The target was guanylate kinase from Babesia, an enzyme that phosphorylates GMP to GDP; the sequence used may cover only one domain. The site was a patch of helices, loops and strand residues that mixed nonpolar side chains with acidic and other polar groups. The binder was a 126-residue nanobody (VHH).

Target sequence: MAQVPFLVIVGPSGVGKGTLHKMLIDEFTDLFELSISCTTRAIRPSERHNVNYYFITNEAFEEMKAADAFLECASYVGNQYGTPVSEISRIQAKGKVPLLEIEMCGFKKLKDKGIPLYSVFVTTSDVGELRSRLVSRGSHKKLEMEQRLERALEEIDEAKTSDFSITIVNETLEESYRILKEQVMKWYGKPSKG

Starting nanobody: QVQLQESGGGLVQAGGSLRLSCAASGNTGGVIRMGWYRQAPGKERELVASIGIFGRTRYADSVKGRFTISRDNAKNTVYLQMNSLKPEDTAVYYCAALEVTPSPEPYGEPKEIYYWGQGTQVTVSS

All structures and all shifts in binding came from computation, not from experiment. Residues were numbered sequentially along each chain rather than by an antibody scheme. Each variant was made from, and compared with, the current lead, initially the starting nanobody, which met the target through its binding loops CDR1, CDR2 and CDR3.

## Variant 1

Mutating tyrosine 107 to aspartate and proline 110 to alanine, both in CDR3, left predicted affinity about the same. Asp107 kept the backbone-to-backbone hydrogen bond with target Phe55 and the contact with Thr57, but lost a hydrogen bond to the Ile43 backbone and packing against Phe55 and Ile56. Ala110 retained target Met64 but no longer reached Ala60 or Glu63. The lost contacts appeared dispensable, and the current lead was kept.

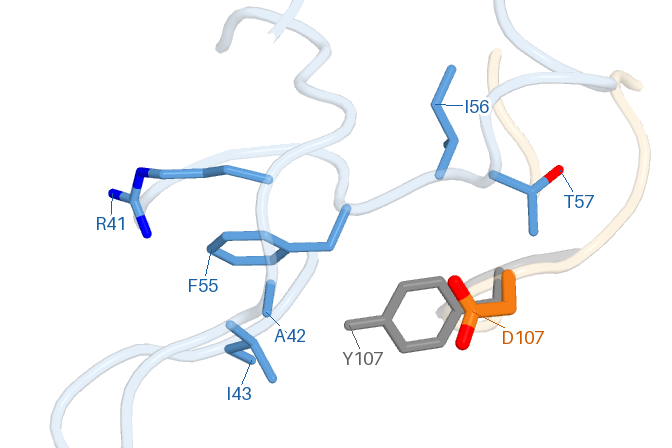
Tyrosine 107 to aspartate, with the old side chain gray, the new one orange and target residues, including Ile43, Phe55 and Thr57, blue. Each close-up shows one of several predicted models, with close polar atoms joined by dashes; the text goes by what most predictions agree on, which may be fewer bonds.

## Variant 2

Changing phenylalanine 54 to tyrosine in CDR2 made no clear difference to the prediction. Phe54 had rested against target Leu71 and Lys113, whereas Tyr54 touched only Lys113. A more polar aromatic ring seemed acceptable, but it was not carried forward.

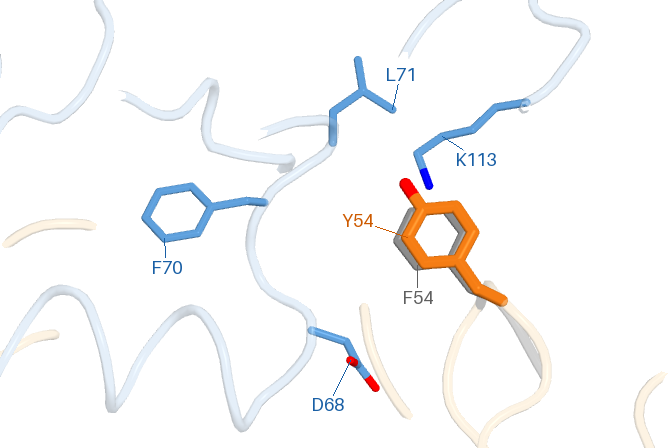
Phenylalanine 54 to tyrosine, near target Leu71 and Lys113.

## Variant 3

With phenylalanine 54 to methionine, predicted affinity was much lower. No reliable binding arrangement emerged, so the new contacts were unknown. Since tyrosine had been tolerated, the surface at target Leu71 and Lys113 may have suited a flat, rigid ring better than a flexible chain.

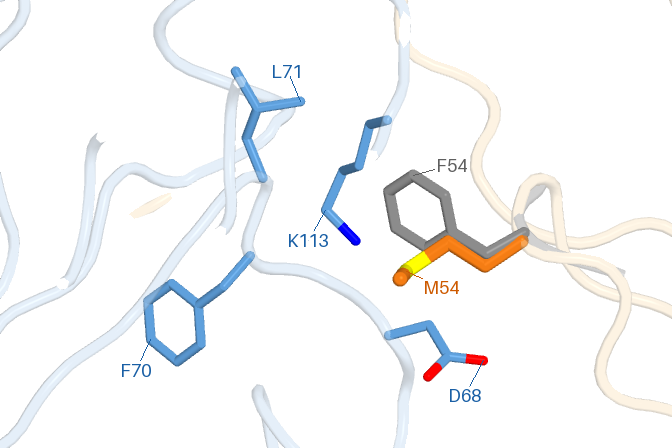
Phenylalanine 54 to methionine, overlaid on the earlier pose beside target Leu71 and Lys113.

## Variant 4

The combination of arginine 33 to glutamate in CDR1 and threonine 101 to serine in CDR3 came out far behind in the prediction. Arg33 had formed a salt bridge with target Asp68, and Thr101 had lain against target Ser86; the variant could not be placed with confidence. Repulsion between the new glutamate and Asp68 was a plausible cause, but neither mutation was tested alone.

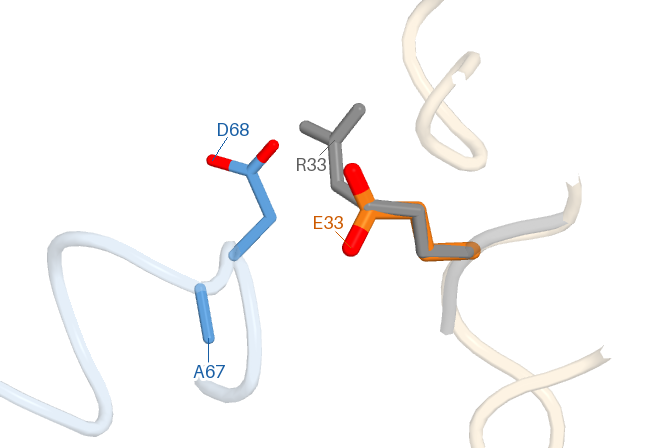
Arginine 33 to glutamate, overlaid on the earlier pose beside target Ala67 and Asp68.

## Variant 5

Predicted affinity held steady on mutating arginine 56 to serine in CDR2. A hydrogen bond to target Asp68 replaced the salt bridge, suggesting that this position did not need a positive charge. The current lead kept its arginine.

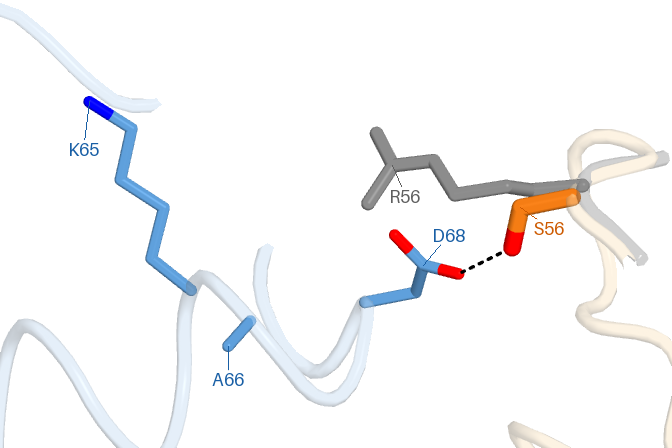
Arginine 56 to serine, with target Lys65, Ala66 and Asp68.

## Variant 6

Glycine 30 to alanine, in CDR1, came out level in the prediction and was not adopted. The hydrogen bond to target Ser89 persisted, as it used the binder's backbone. Elsewhere, binder Phe54 gained a contact with target Val85, without evident benefit.

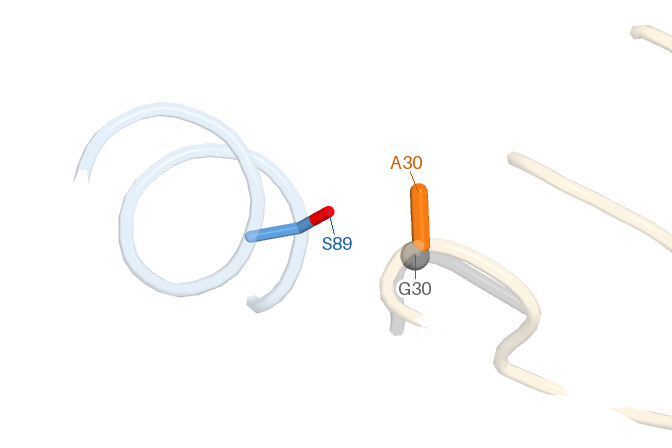
Glycine 30 to alanine, beside target Ser89.

## Variant 7

Together, phenylalanine 54 to leucine and proline 110 to leucine lowered predicted affinity sharply. The ring had met target Leu71 and Lys113, and the proline Ala60, Glu63 and Met64, but the new complex was too uncertain to interpret. Loss of the aromatic ring, a bulkier residue at 110, or both could have been responsible.

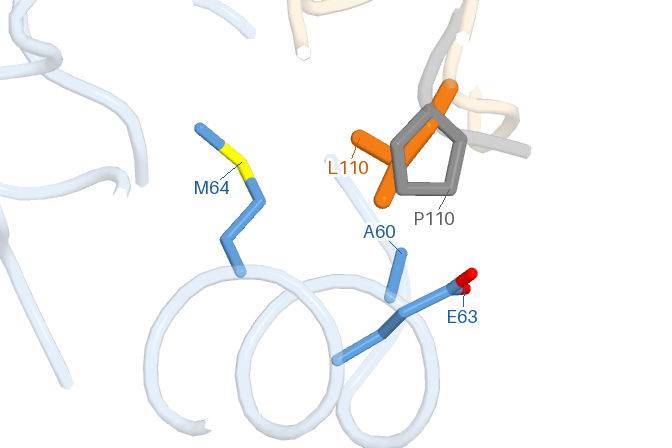
Proline 110 to leucine, with target Ala60, Glu63 and Met64.

## Variant 8

Pairing arginine 56 to lysine with threonine 101 to tyrosine produced no appreciable change in predicted affinity. Lys56 touched target Asp68 without the former salt bridge, again suggesting that this bridge was optional. Tyr101 lay against target Ser86 as threonine had, so a large residue could apparently fit there. Neither mutation was kept.

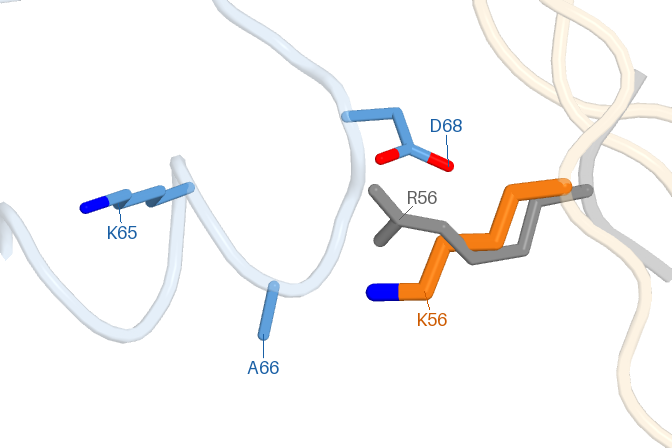
Arginine 56 to lysine, with target Lys65, Ala66 and Asp68.

## Variant 9

Threonine 101 to aspartate with serine 103 to threonine fell far behind in the prediction. In the current lead, Thr101 contacted target Ser86 and the Ser103 backbone hydrogen-bonded to target His49. The variant had no dependable placement. Either the new charge or the added branch might have disturbed this stretch of CDR3.

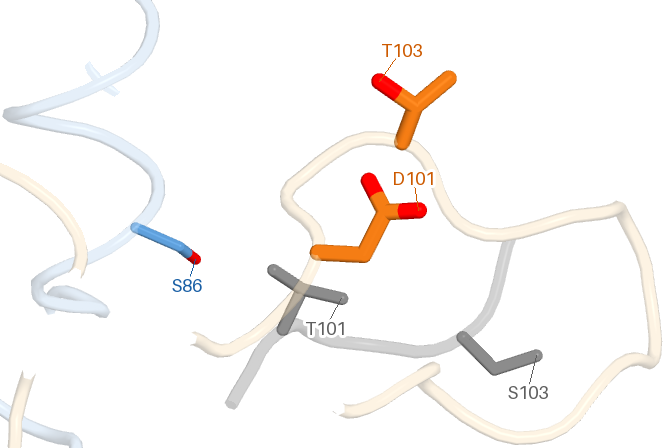
Threonine 101 to aspartate and serine 103 to threonine, overlaid on the earlier pose with target Ser86.

## Variant 10

Mutating proline 110 to phenylalanine gave a much lower predicted affinity. Proline had fitted against the target helix bearing Ala60, Glu63 and Met64, and no convincing complex was obtained with phenylalanine. Because alanine had been tolerated and the leucine-containing variant had not, excess bulk was a likelier explanation than loss of proline's rigidity.

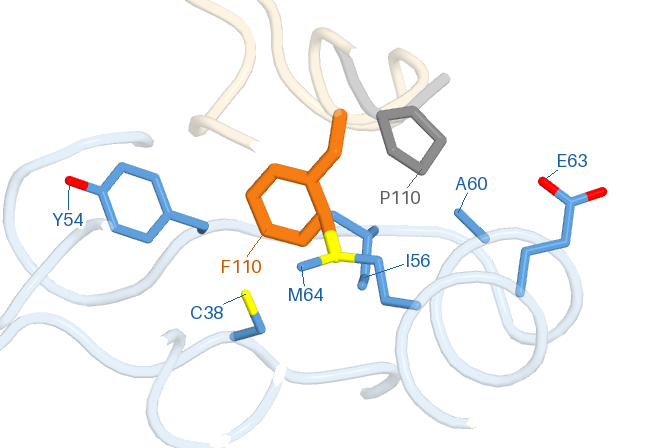
Proline 110 to phenylalanine, among target residues including Ala60, Glu63 and Met64.

## Variant 11

Shortening isoleucine 53 to valine in CDR2 left the prediction essentially unchanged. Isoleucine had reached target Val85, while valine made no lasting contact with the target. That nonpolar contact probably contributed little, and the current lead stayed as it was.

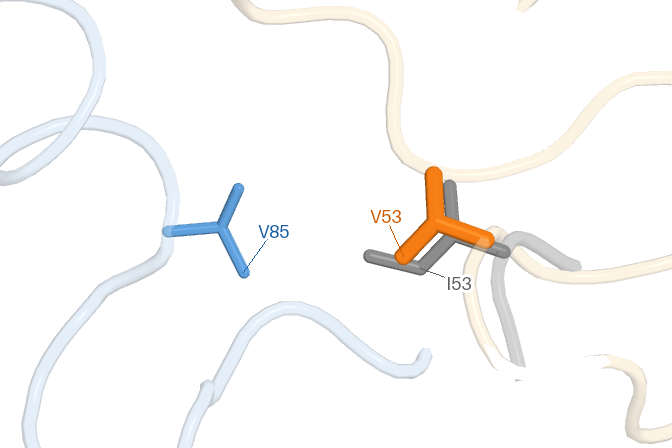
Isoleucine 53 to valine, beside target Val85.

## Variant 12

Predicted affinity dropped steeply with glycine 29 to lysine in CDR1 and threonine 101 to aspartate. Gly29 had only grazed target Val85 and Ser89, Thr101 had met Ser86, and the variant's binding mode was unresolved. The recurrence of Asp101 in a poor variant cast suspicion on it, although a cost from replacing the flexible glycine could not be excluded.

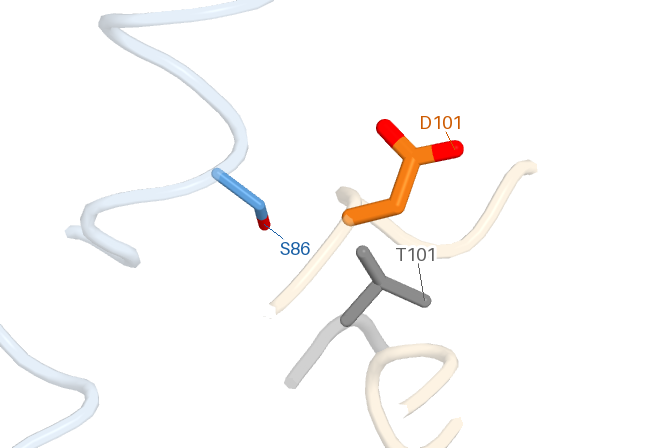
Threonine 101 to aspartate, overlaid on the earlier pose beside target Ser86.

## Variant 13

Threonine 101 to isoleucine plus tyrosine 107 to aspartate roughly matched the current lead in the prediction and did not replace it. Ile101, branched near the backbone like threonine, preserved the contact with target Ser86. Asp107 again kept only the backbone bond to target Phe55 and the contact with Thr57, while binder Arg56 gained a hydrogen bond to the backbone of target Ala66.

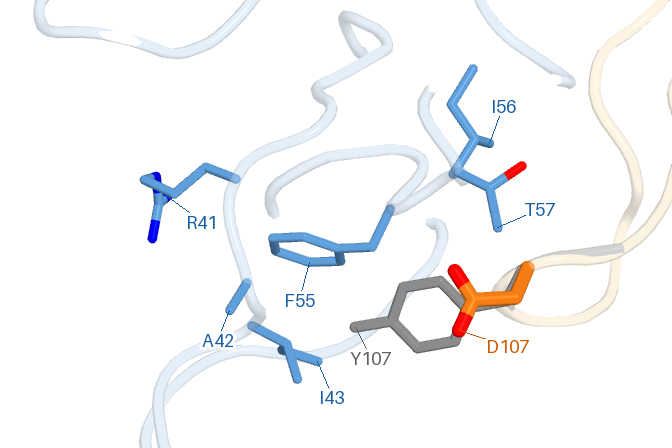
Tyrosine 107 to aspartate, near target Ile43, Phe55, Ile56 and Thr57.

## Variant 14

On its own, threonine 101 to leucine came out far behind in the prediction. No trustworthy structure showed what became of the contact with target Ser86. Neither size nor hydrophobicity accounted for the loss, since isoleucine and tyrosine had been accepted in paired mutations; the contacts left it unexplained.

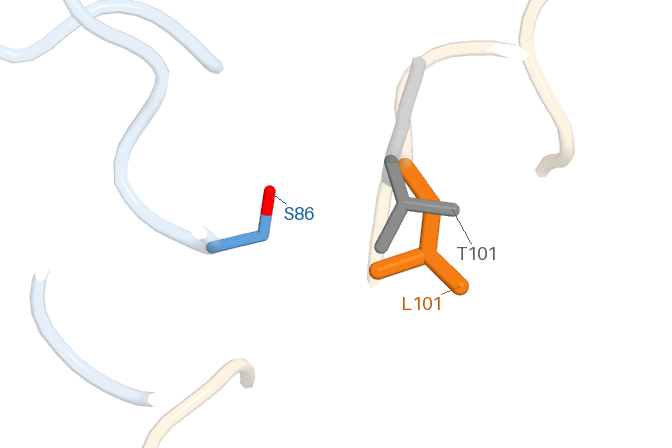
Threonine 101 to leucine, beside target Ser86.

## Variant 15

Combining glycine 29 to aspartate with proline 102 to glutamate in CDR3 made predicted affinity much lower. Gly29 had been peripheral, whereas Pro102 had nestled among target Cys38, Tyr54, Met64 and Pro84. A charge would probably have been costly in that largely nonpolar pocket, but the variant's placement was uncertain and the mutations were not separated.

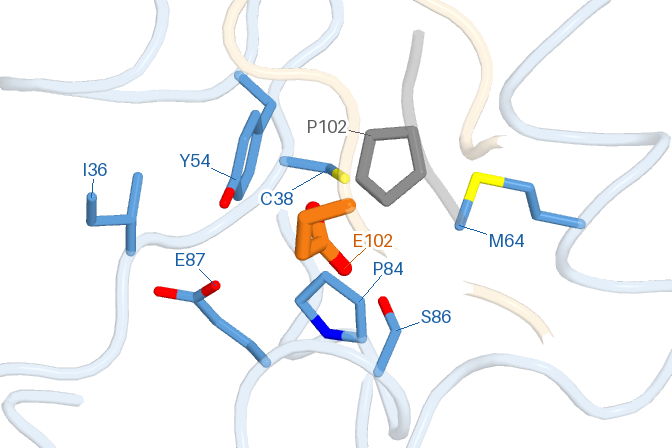
Proline 102 to glutamate, overlaid on the earlier pose among target Cys38, Tyr54, Met64 and Pro84.

## Variant 16

A large fall in predicted affinity followed the single mutation of threonine 101 to glutamate. Threonine had sat against target Ser86, and the variant yielded no credible complex. Taken with the aspartate-containing variants, this suggested that negative charge was poorly accommodated at this position.

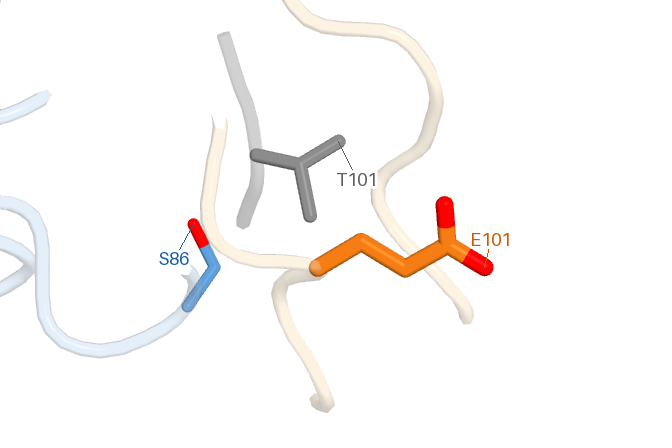
Threonine 101 to glutamate, overlaid on the earlier pose beside target Ser86.

## Variant 17

With glutamate 109 to arginine in CDR3, predicted affinity was higher. Glu109 had made no stable contact with the target, whereas Arg109 formed a salt bridge with target Glu63. The gain likely came from giving that acidic helix residue an oppositely charged partner. This variant became the current lead.

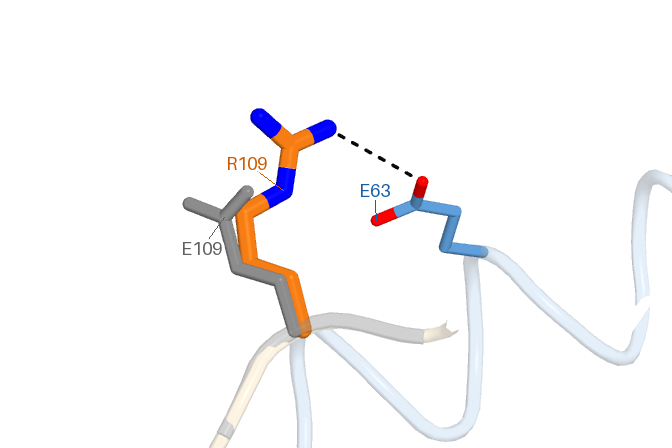
Glutamate 109 to arginine, beside target Glu63.

## Variant 18

Glycine 30 to serine and isoleucine 32 to threonine, made in CDR1 with Arg109 retained, came out ahead in the prediction. Position 30 exchanged its backbone hydrogen bond to target Ser89 for packing against Ser86. Ile32 had touched target Ala67 and Val85; Thr32 hydrogen-bonded to the Ala67 backbone and lay against Asp68, Ala69 and Val85. Binder Arg33 also gained packing with target Ala67 and Asp68.

A smaller, hydroxyl-bearing side chain at 32 may have let CDR1 settle more closely, but neither mutation could be credited alone. Both were carried forward.

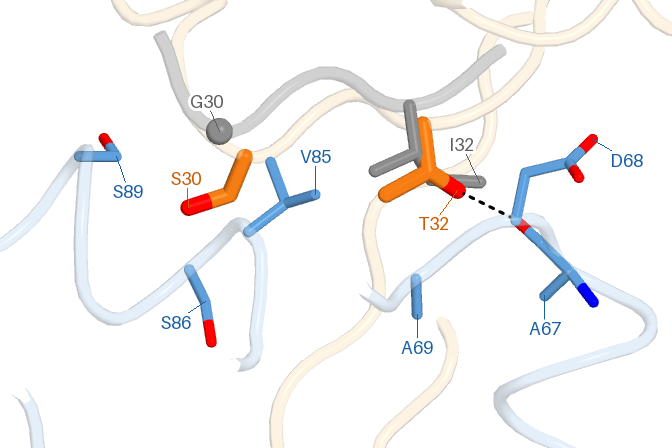
Glycine 30 to serine and isoleucine 32 to threonine, with target Ala67, Asp68, Ala69, Val85, Ser86 and Ser89.

## The resulting design

The best design was variant 18, which carried glycine 30 to serine, isoleucine 32 to threonine and glutamate 109 to arginine. Its predicted affinity was much higher than that of the starting nanobody, and its interface was modelled with confidence.

Final nanobody: QVQLQESGGGLVQAGGSLRLSCAASGNTGSVTRMGWYRQAPGKERELVASIGIFGRTRYADSVKGRFTISRDNAKNTVYLQMNSLKPEDTAVYYCAALEVTPSPEPYGRPKEIYYWGQGTQVTVSS

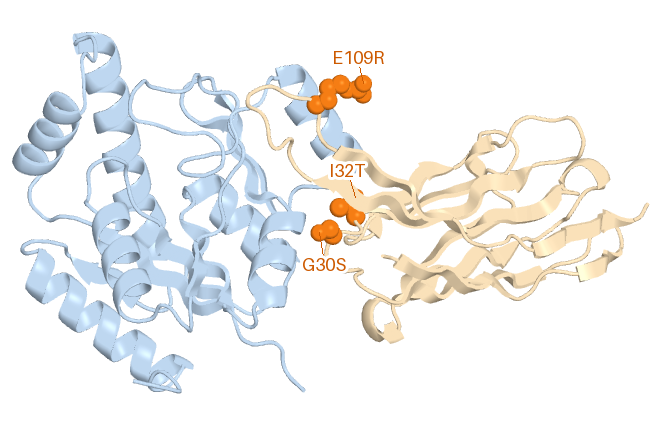
The whole final complex, with the target pale blue, the binder pale orange and side chains that differ from the start as orange spheres.

## What the predictions favored

CDR3 carried much of the modelled interface. Pro102 occupied the nonpolar pocket, Val100 met target Met64 and Ala69, and the binder backbone at 103 to 105 and 107 hydrogen-bonded to target His49, Asn50 and Phe55. The predictions favored a compact residue at 110, proline or alanine, and arginine at 109 opposite target Glu63. Binder Glu112 remained near that same glutamate, a possible repulsion that went untested.

In CDR1 and CDR2, the predictions favored Ser30 and Thr32 together, and an aromatic ring at 54 beside target Lys113. They were also consistent with keeping Arg33 paired to target Asp68. Binder positions 53, 56 and 107 tolerated the substitutions tried, without gain.

The changes to avoid, on these predictions, were methionine at binder position 54, phenylalanine at 110, and glutamate or leucine at 101, where threonine, isoleucine and tyrosine were acceptable. Acidic residues at 33 and 102, aspartate at 101, and leucine at 54 or 110 were also suspect, although that evidence came only from paired mutations.